The target is pyrroline-5-carboxylate reductase, the enzyme that completes proline synthesis; the sequence shown may cover just one domain. The site centres on a strand, flanked by helices and loops, and the binder is a 68-residue minibinder.

Target sequence: MKEHPQLTFIGAGNMARAILGGLIANGYPANRLAATAPAEQELKEAADAFGIPTSTDNQTFMADCDALILCVKPQVMQAVCEGLADAVQQRRPLIVSIAAGVSCEQIEAWLGGDLPVVRCMPNTPAQVHLGASGLYANPRVSEAQREIADNLFSAVGIVAWTSKQEDIHTVTALSGSGPAYCFMFMEAMEEAAASLGLNPASARTLAIQTMRGAAELATRSEESPAQLKKRVMSPGGTTEQAIKSFEEQDMKAMVKTAIRKAWGRSYELSGERAPE

Starting binder: RRRRLRVAAVYRVDDGSNEEVPISPALLAFLRRNHAAILAGFAESIESVSRIVPFDGHRYRVRFERED

This is the structural model for those sequences.
């Protein structure tokens, strides 16, 4: 197995650059990375930031490619794949896609068939190396290729492998969209504290730090979030009063409904129907 | 239903490498103190989880898999 597989990125947008940055920060050799994109400005930014080879021609880095990382929008994926099919069939690299709503089967078909494909649903905290990526491997992915994908996305956060491709929809609804849910809750906390007289800049800082600290405690604990919640609730205390208010308004049902809407939308984007 | 996970493999990833290394008792103790939530489990539909952790001057990619 090669110590540093050649990783060829098609697309140089925000997520591609987050992954490239994580790899470089972990010491991956820049001469084993390459990126293509239609816009020369994005490529110049990537070359300046990471010292990697770049090209506006998607064919340029195919001959030595061990893993092809497809970081393009779903609506152009078919055209991109069909244009690369001959090179992919000659080289037969691992195919990795971060596109929402495009199945392994579609990618395989457009690339000429019988290919190892990993789907990944990353999330935006990958930009700060605290990402949560859900992955699915089709049956043609070898153990060595699985390790390439695992190492690739571990550079920017935690990696969780799903056993079924359909579970990518659940990952999308949870961790894909989840940063927005967290930002909304921070905003609500900040606004509430400010309405009670706390300086707005202080309210923002404390709300963010509280969320960060709670997440870190949960990461380090064997106890569930439910158990951790109980530890900070004393009978008749301030925390108990607030939690009772959330429970009376059925906060958990609200969250369930919201996540189920995101989940159903993920199916629709794939041209599928969500199960009942 | 959640299944407990165990440390299945450890890889040293300094300087972009990916060298599998023995699971040391010291690293295992560190993981139990700092990453206990992963060891407590994930849903049955998750086959494995991986994370890079800093420990003892190195970076390790740790793979966690279901017990059994």
């Amino acid at each position: 197995m090669k110590e540093h597989p050649q990783l060829t990125f098609i697309g140089a947008g925000n997520m591609a650059r987050a992954i490239l940055g994580g790899l470089i920060a972990n010491g991956y050799p820049a001469n084993r990375l390459a990126a293509t994109a239609p816009a020369e400005q994005e490529l110049k930014e990537a070359a300046d930031a990471f010292g990697i080879p770049t090209s506006t021609d998607n064919q340029t880095f195919m001959a030595d490619c061990d893993a092809l990382i497809l970081c393009v929008k779903p609506q152009v994926m078919q055209a991109v794949c069909e244009g690369l099919a001959d090179a992919v069939q000659q080289r037969r690299p691992l195919i990795v896609s971060i596109a929402a709503g495009v199945s392994c089967e579609q990618i395989e078909a457009w690339l000429g068939g019988d290919l190892p494909v990993v789907r990944c649903m990353p999330n935006t905290p990958a930009q700060v190396h605290l990402g949560a990526s859900g992955l699915y491997a089709n049956p043609r992915v070898s153990e060595a290729q699985r390790e390439i994908a695992d190492n690739l996305f571990s550079a920017v956060g935690i990696v969780a492998w799903t056993s079924k491709q359909e579970d990518i929809h659940t990952v999308t609804a949870l961790s894909g969209s989840g940063p927005a849910y967290c930002f909304m809750f921070m905003e609500a906390m900040e606004e509430a504290a400010a309405s009670l007289g706390l300086n707005p800049a202080s309210a923002r800082t404390l709300a963010i730090q509280t969320m960060r600290g709670a997440a870190e405690l949960a990461t380090r604990s064997e106890e569930s979030p439910a158990q951790l919640k109980k530890r900070v609730m004393s009978p008749g205390g301030t925390t108990e009063q607030a939690i009772k208010s959330f429970e009376e308004q059925d906060m958990k049902a609200m969250v369930k409904t919201a996540i189920r809407k995101a989940w159903g939308r993920s199916y629709e984007l794939s041209g599928e129907r969500a199960p009942e | 239903r959640r299944r407990r996970l165990r440390v299945a493999a450890v890889y040293r990833v300094d300087d972009g490498s990916n060298e599998e290394v023995p699971i040391s008792p010291a690293l295992l103790a560190f993981l139990r103190r700092n990453h206990a939530a992963i060891l407590a489990g994930f849903a049955e539909s998750i086959e494995s989880v991986s994370r890079i952790v800093p420990f003892d001057g190195h970076r390790y990619r740790v793979r966690f898999e279901r017990e059994d």

All structures and outcomes here are computed predictions, and none has been tested by experiment. Each mutant is built on the best design so far and compared with it. Edits always name binder residues, and the partners they contact belong to the target.

How does V7P/L39R/E47V change binding to the target?

Result: It erodes predicted binding, so the starting design stays. On the binder's third strand, E47 forms a salt bridge with the target's R146. Valine keeps the backbone hydrogen bond to W161 but cannot pair with that charge, a plausible cost. Positions 7 and 39 make no lasting contact before or after, though proline could strain the first strand. The binder's A37 also loses its backbone bond to T219.

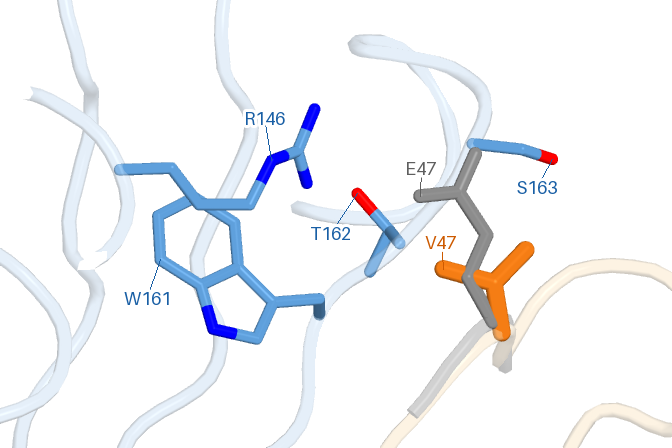
E47V beside the target's R146, W161, T162 and S163, with the old side chain gray, the new one orange and target residues blue. The close-ups each come from a single predicted structure, whose polar contacts are dashed; only those that persist from model to model count as bonds in the text.

Does S17R/A36G/R61K improve complementarity at the interface?

Result: Yes, predicted binding improves, and this mutant becomes the best design so far. On the second strand, arginine 17 makes a salt bridge with the target's E3, which serine only grazed. In the second helix, glycine 36 gives up alanine's contact with S221 and E222 but adds a backbone bond to R220. On the fourth strand, lysine 61 keeps the bridge to D150, drops the one to E147 and hydrogen-bonds to N151. The binder's R4 also gains a bridge to E222. Better charge pairing may help, but no edit can take sole credit.

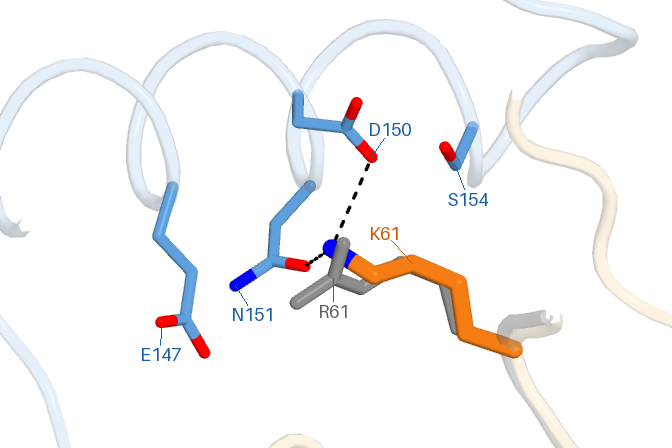
R61K with the target's E147, D150, N151 and S154.

Would V13R/D14T/S48L be a gain or a loss for binding?

Result: A predicted loss. On the first strand, arginine 13 stays at the fringe of the target's N26, while threonine 14 loses aspartate's faint contact with N26 and G27. Leucine 48 keeps the backbone bond to the target's W161 and adds side-chain contact, but the binder's neighbouring E47 loses touch with T162. These small shifts do not clearly explain the outcome.

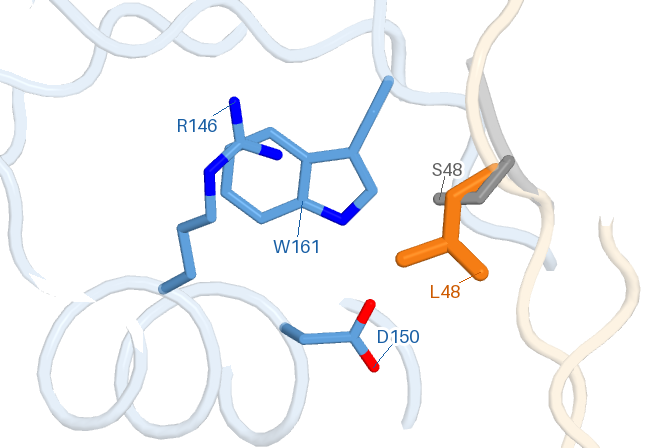
S48L with the target's R146, D150 and W161.

How would D15N/N18Y/R51Q change the interaction with the target?

Result: It is predicted to strengthen it, and these edits join the best design so far. On the second strand, tyrosine 18 lies against the target's N151, replacing asparagine's hydrogen bond with a broad ring surface. Loop residue 15 keeps its backbone bond to H4, and strand residue 51 still rests on I158, both now uncharged. The binder's V13 also settles against N26. Closer packing may be the benefit, though the edits are not tested separately.

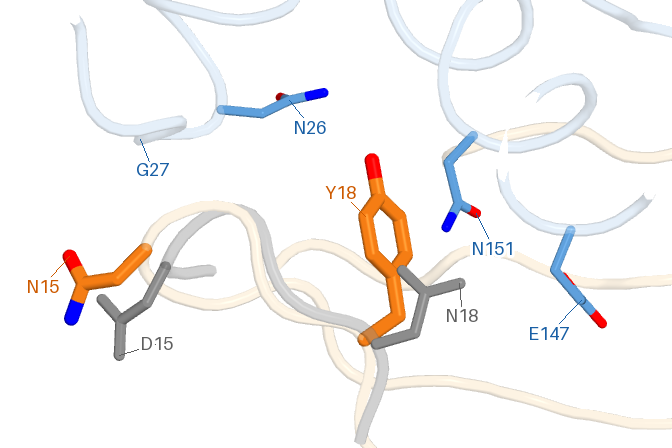
D15N and N18Y with the target's N26, G27, E147 and N151.

If the binder carried R33E/H35Y/L39F, would its binding get stronger?

Result: No, predicted binding stays about the same, and the edits are dropped. Helix position 33 only brushes the target's R220 with either charge, and loop position 35 remains marginal to T219 and R220. Phenylalanine 39 reaches E222, as does the binder's R32 through a salt bridge, but these additions bring no clear net benefit.

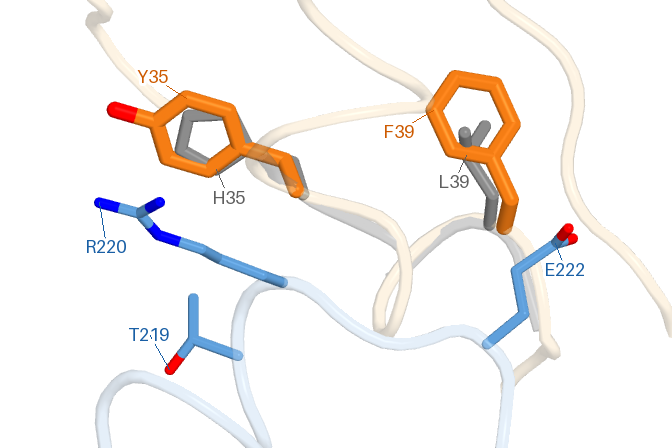
H35Y and L39F with the target's T219, R220 and E222.

Briefly, what does E47A/S50Q/K61H do to binding?

Result: It erodes predicted binding severely. The mutant cannot be placed reliably on the target, so its contacts are unknown. Before the edits, E47 pairs with the target's R146, S50 hydrogen-bonds to D150, and K61 bridges E147 and D150. Alanine has no charge, histidine is mostly neutral and glutamine is longer than serine, so this polar network is probably disrupted at several points.

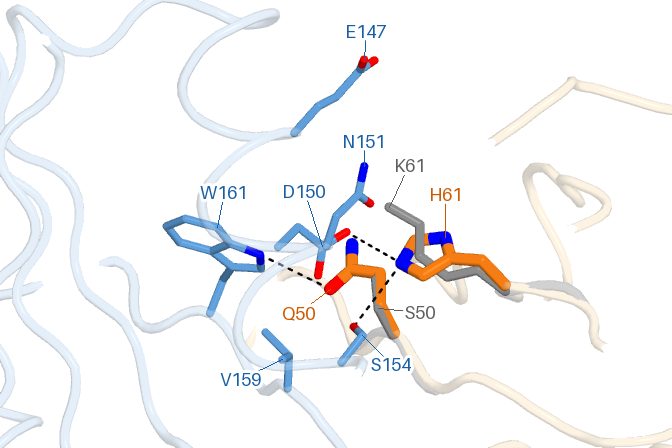
S50Q and K61H with the target's E147, D150, N151, S154, V159 and W161.

Does V13I/H35Y/S48A make the interface more complementary?

Result: No, predicted binding is essentially unchanged, and the best design so far stays. Isoleucine 13 meets the target's N26 as valine does, and tyrosine 35 again sits at the margin. Alanine 48 retains the backbone bond to W161 and adds some contact there. That bond needs no serine hydroxyl, which may explain the tolerance.

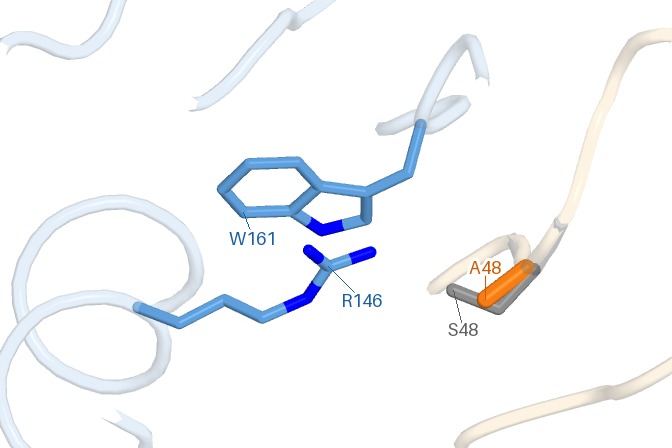
S48A with the target's R146 and W161.

Is Y11D/A43P/S48A a gain or a loss for binding?

Result: A loss, by prediction. On the first strand, Y11 lightly touches the target's E147; aspartate puts a negative charge near that acid, making repulsion a likely contributor. Loop position 43 stays clear of the target, though proline could alter the loop. Alanine 48 again keeps its backbone bond to W161 and, being tolerated in the previous mutant, is a less likely cause.

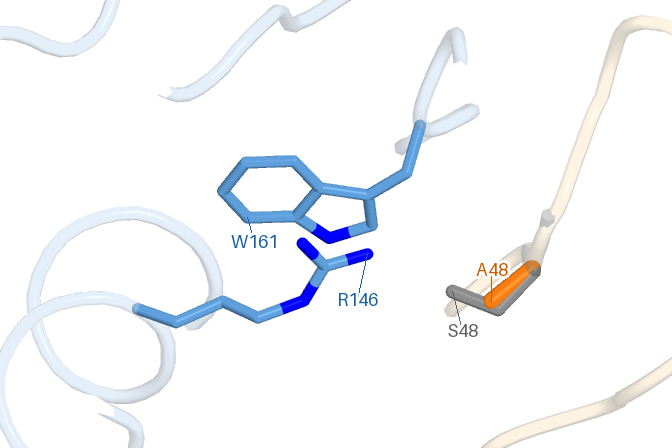
S48A with the target's R146 and W161.

How would Y11D/G36A/S45A alter the interaction?

Result: It is expected to weaken it. Aspartate 11 again sits near the target's E147. Restoring alanine 36 recovers contact with S221 and E222 but forfeits the backbone bond to R220. In the loop before the third strand, alanine 45 loses serine's hydrogen bonds to S163. The binder's R4 also parts from E222, so there are several possible causes.

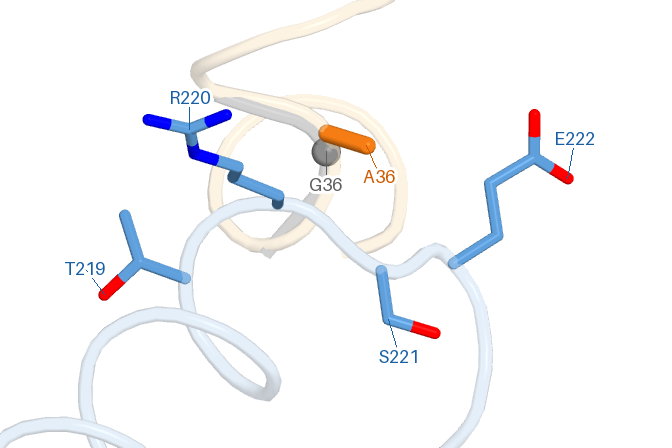
G36A with the target's T219, R220, S221 and E222.

With D14G/Q51R/K61R, would the binder hold the target more tightly?

Result: No, predicted binding weakens instead. Arginine 51 rests on the target's I158 as glutamine does, and arginine 61 matches lysine's bonds to E147, D150 and N151. Glycine 14 just skims N26, and the binder's G16 gains a backbone bond to G27. The contacts do not explain the decline, although glycine might loosen the first strand.

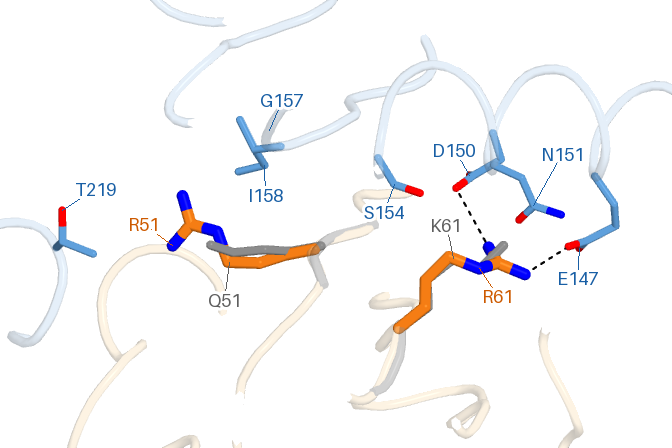
K61R and Q51R with the target's E147, D150, N151, S154 and I158.

In short, how does V13H/G16Y/S50W affect binding?

Result: It erodes predicted binding sharply. Histidine 13 still meets the target's N26. At loop position 16, tyrosine touches L23, N26, G27, Y28 and N151 but loses glycine's backbone bond to N26. Tryptophan 50 keeps the bonds to D150 and V159 while adding bulk. Meanwhile, the binder's K61 loses its bridges to E147 and D150, and R63 its bridge to E147. The large rings may push these charged partners apart.

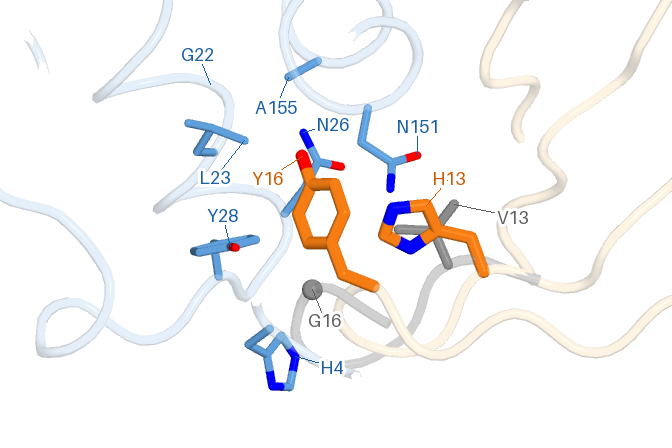
G16Y and V13H with the target's H4, L23, N26, Y28 and N151.

Does S45W/V49Y/R59E improve the fit to the target?

Result: No, predicted binding worsens. Tryptophan 45 lies against the target's T162, D167 and V171 but gives up the hydrogen bonds to S163. On the third strand, tyrosine 49 touches A160 just as valine does. On the fourth, glutamate 59 loses arginine's hydrogen bond to N26, and the binder's R4 also loses E222. The new nonpolar contact apparently cannot repay these losses.

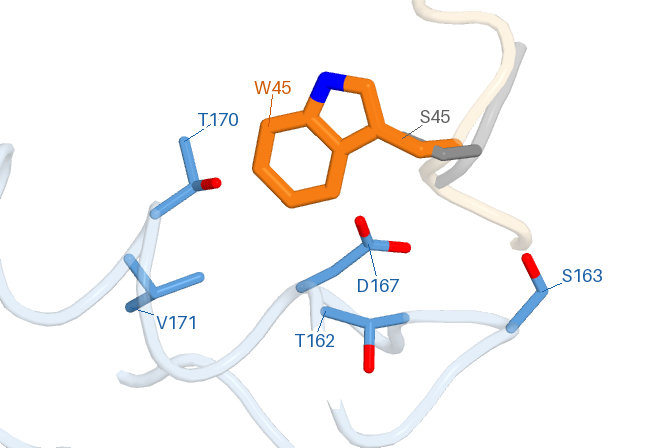
S45W with the target's T162, S163, D167, T170 and V171.

Would Y11T/Y18Q/R32Y count as a gain or a loss?

Result: A large predicted loss. Threonine 11 no longer reaches the target's E147, and glutamine 18 only grazes N151, where tyrosine lay snugly. In the first helix, position 32 goes from skimming R220 to touching E222. The binder's V13, N15 and R17 also lose contacts with N26, H4 and E3, respectively, suggesting that the lost tyrosines help position this part of the binder.

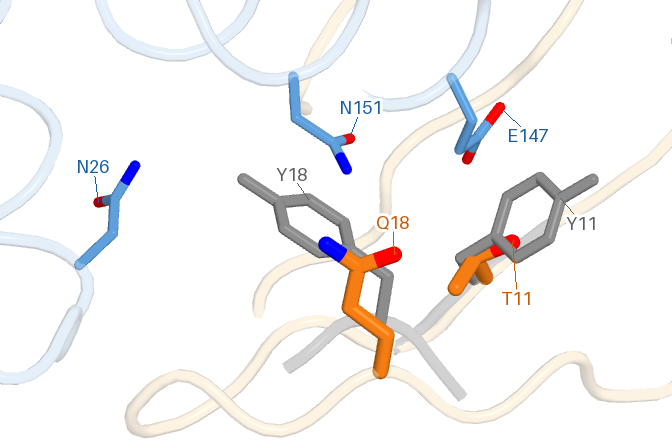
Y18Q and Y11T with the target's N26, E147 and N151.

How would R4M/R33Q/E47R affect the interaction?

Result: It would weaken it, according to the model. Methionine at loop position 4 cannot keep arginine's salt bridge to the target's E222. Arginine 47 retains the backbone bond to W161 but loses the bridge to R146, whose charge it now shares, along with contact at T162 and S163. Position 33 remains peripheral, so the broken charge pairs are the likelier cause.

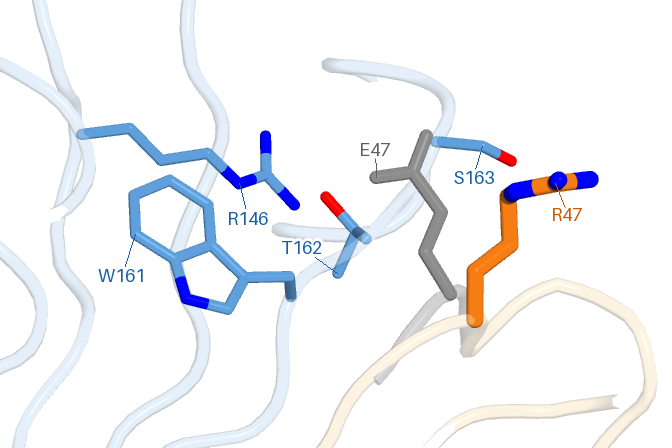
E47R with the target's R146, W161, T162 and S163.

If the binder carried Y18F/R33L/I52R, would binding strengthen?

Result: No, it is predicted to weaken. Phenylalanine 18 preserves contact with the target's N151, and leucine 33 stays at the edge of R220. On the third strand, I52 rests on S154; arginine adds hydrogen bonds to S154 and the N151 backbone, and touches A155. The binder's V13 slips off N26, but the contacts offer no clear explanation.

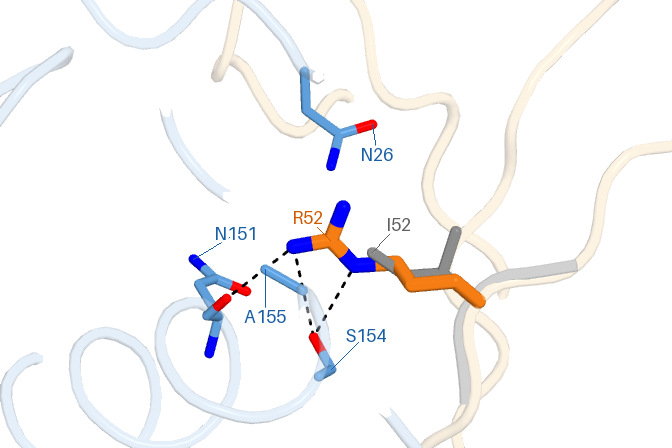
I52R with the target's N26, N151, S154 and A155.

Put briefly, how does A37Q/S45D/I52L change binding?

Result: It erodes predicted binding. In the second helix, glutamine 37 keeps alanine's contacts and adds hydrogen bonds to the target's backbone at A218, S221 and E223. Leucine 52 extends its contact from S154 to A155. Aspartate 45, however, retains only part of serine's bonding to S163 and brings a negative charge near D167, which may outweigh the additions.

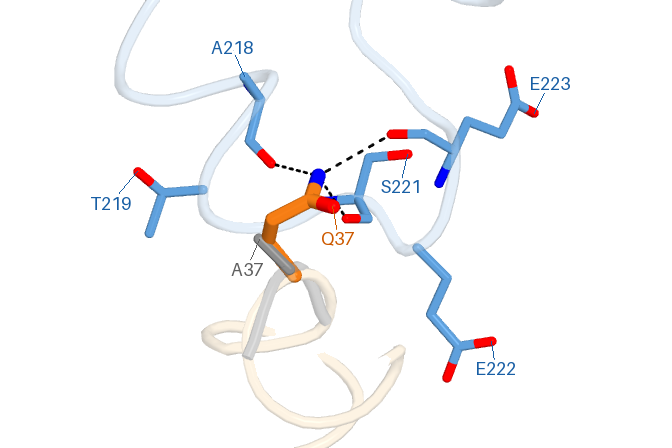
A37Q with the target's A218, T219, S221, E222 and E223.

Does N34H/I46L/I52L improve complementarity with the target?

Result: No, predicted binding worsens. Helix position 34 remains at the fringe of the target's T219 and R220. Loop residue 46 still touches A160 and T162, and residue 52 still touches S154. Yet the binder's S45 loses its bonds to S163, and R4 its bridge to E222. Leucine branches differently from isoleucine, which may shift the loop.

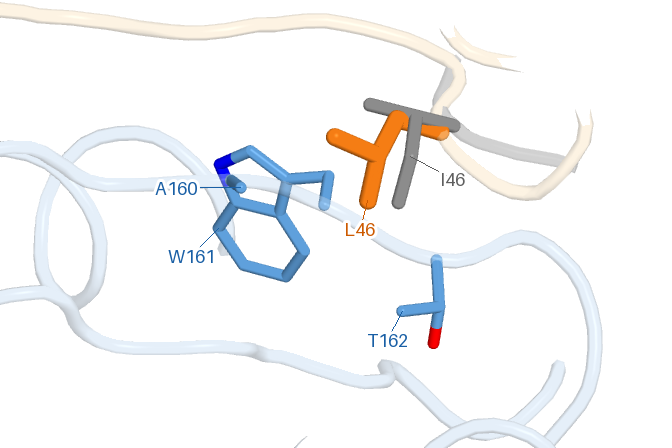
I46L with the target's A160, W161 and T162.

The best design overall carries D15N/S17R/N18Y/A36G/R51Q/R61K. Its predicted binding is far better than the starting design's, and its interface is modelled with confidence.

Final binder: RRRRLRVAAVYRVDNGRYEEVPISPALLAFLRRNHGAILAGFAESIESVSQIVPFDGHRYKVRFERED

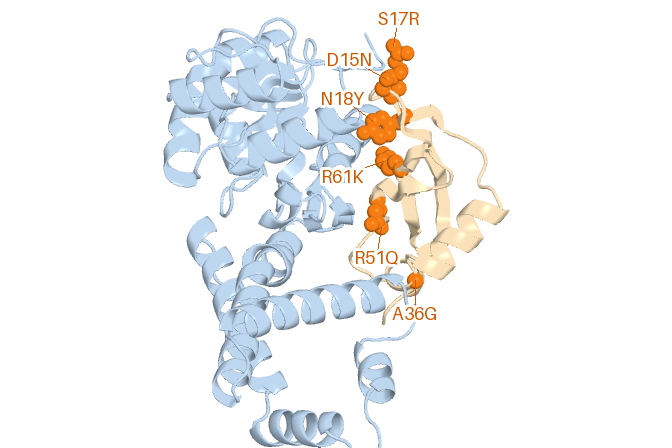
The final complex, with the target pale blue, the binder pale orange and side chains that differ from the start as orange spheres.

Against this target, the predictions favor a binder whose backbone pairs with V159, W161 and S163, using binder positions 45, 47, 48 and 50. They favor small serines at 45 and 50, serine or alanine at 48, and isoleucines at 46 and 52. Glycine 16 bonds to the target's N26, while glycine 36 and alanine 37 hold the backbone from T219 to S221. Tyrosine 18 covers N151, and valine or isoleucine at 13 suits N26.

Around that framework they favor matched charges: the binder's E47 for the target's R146, K61 and R63 for the acidic E147/D150 patch, R17 for E3, and R4 for E222. They disfavor acids near the target's E147 or D167, large rings at binder positions 16, 45 and 50, and added contact that costs existing backbone bonds or salt bridges. Because the edits come in groups, each single-position preference remains an inference.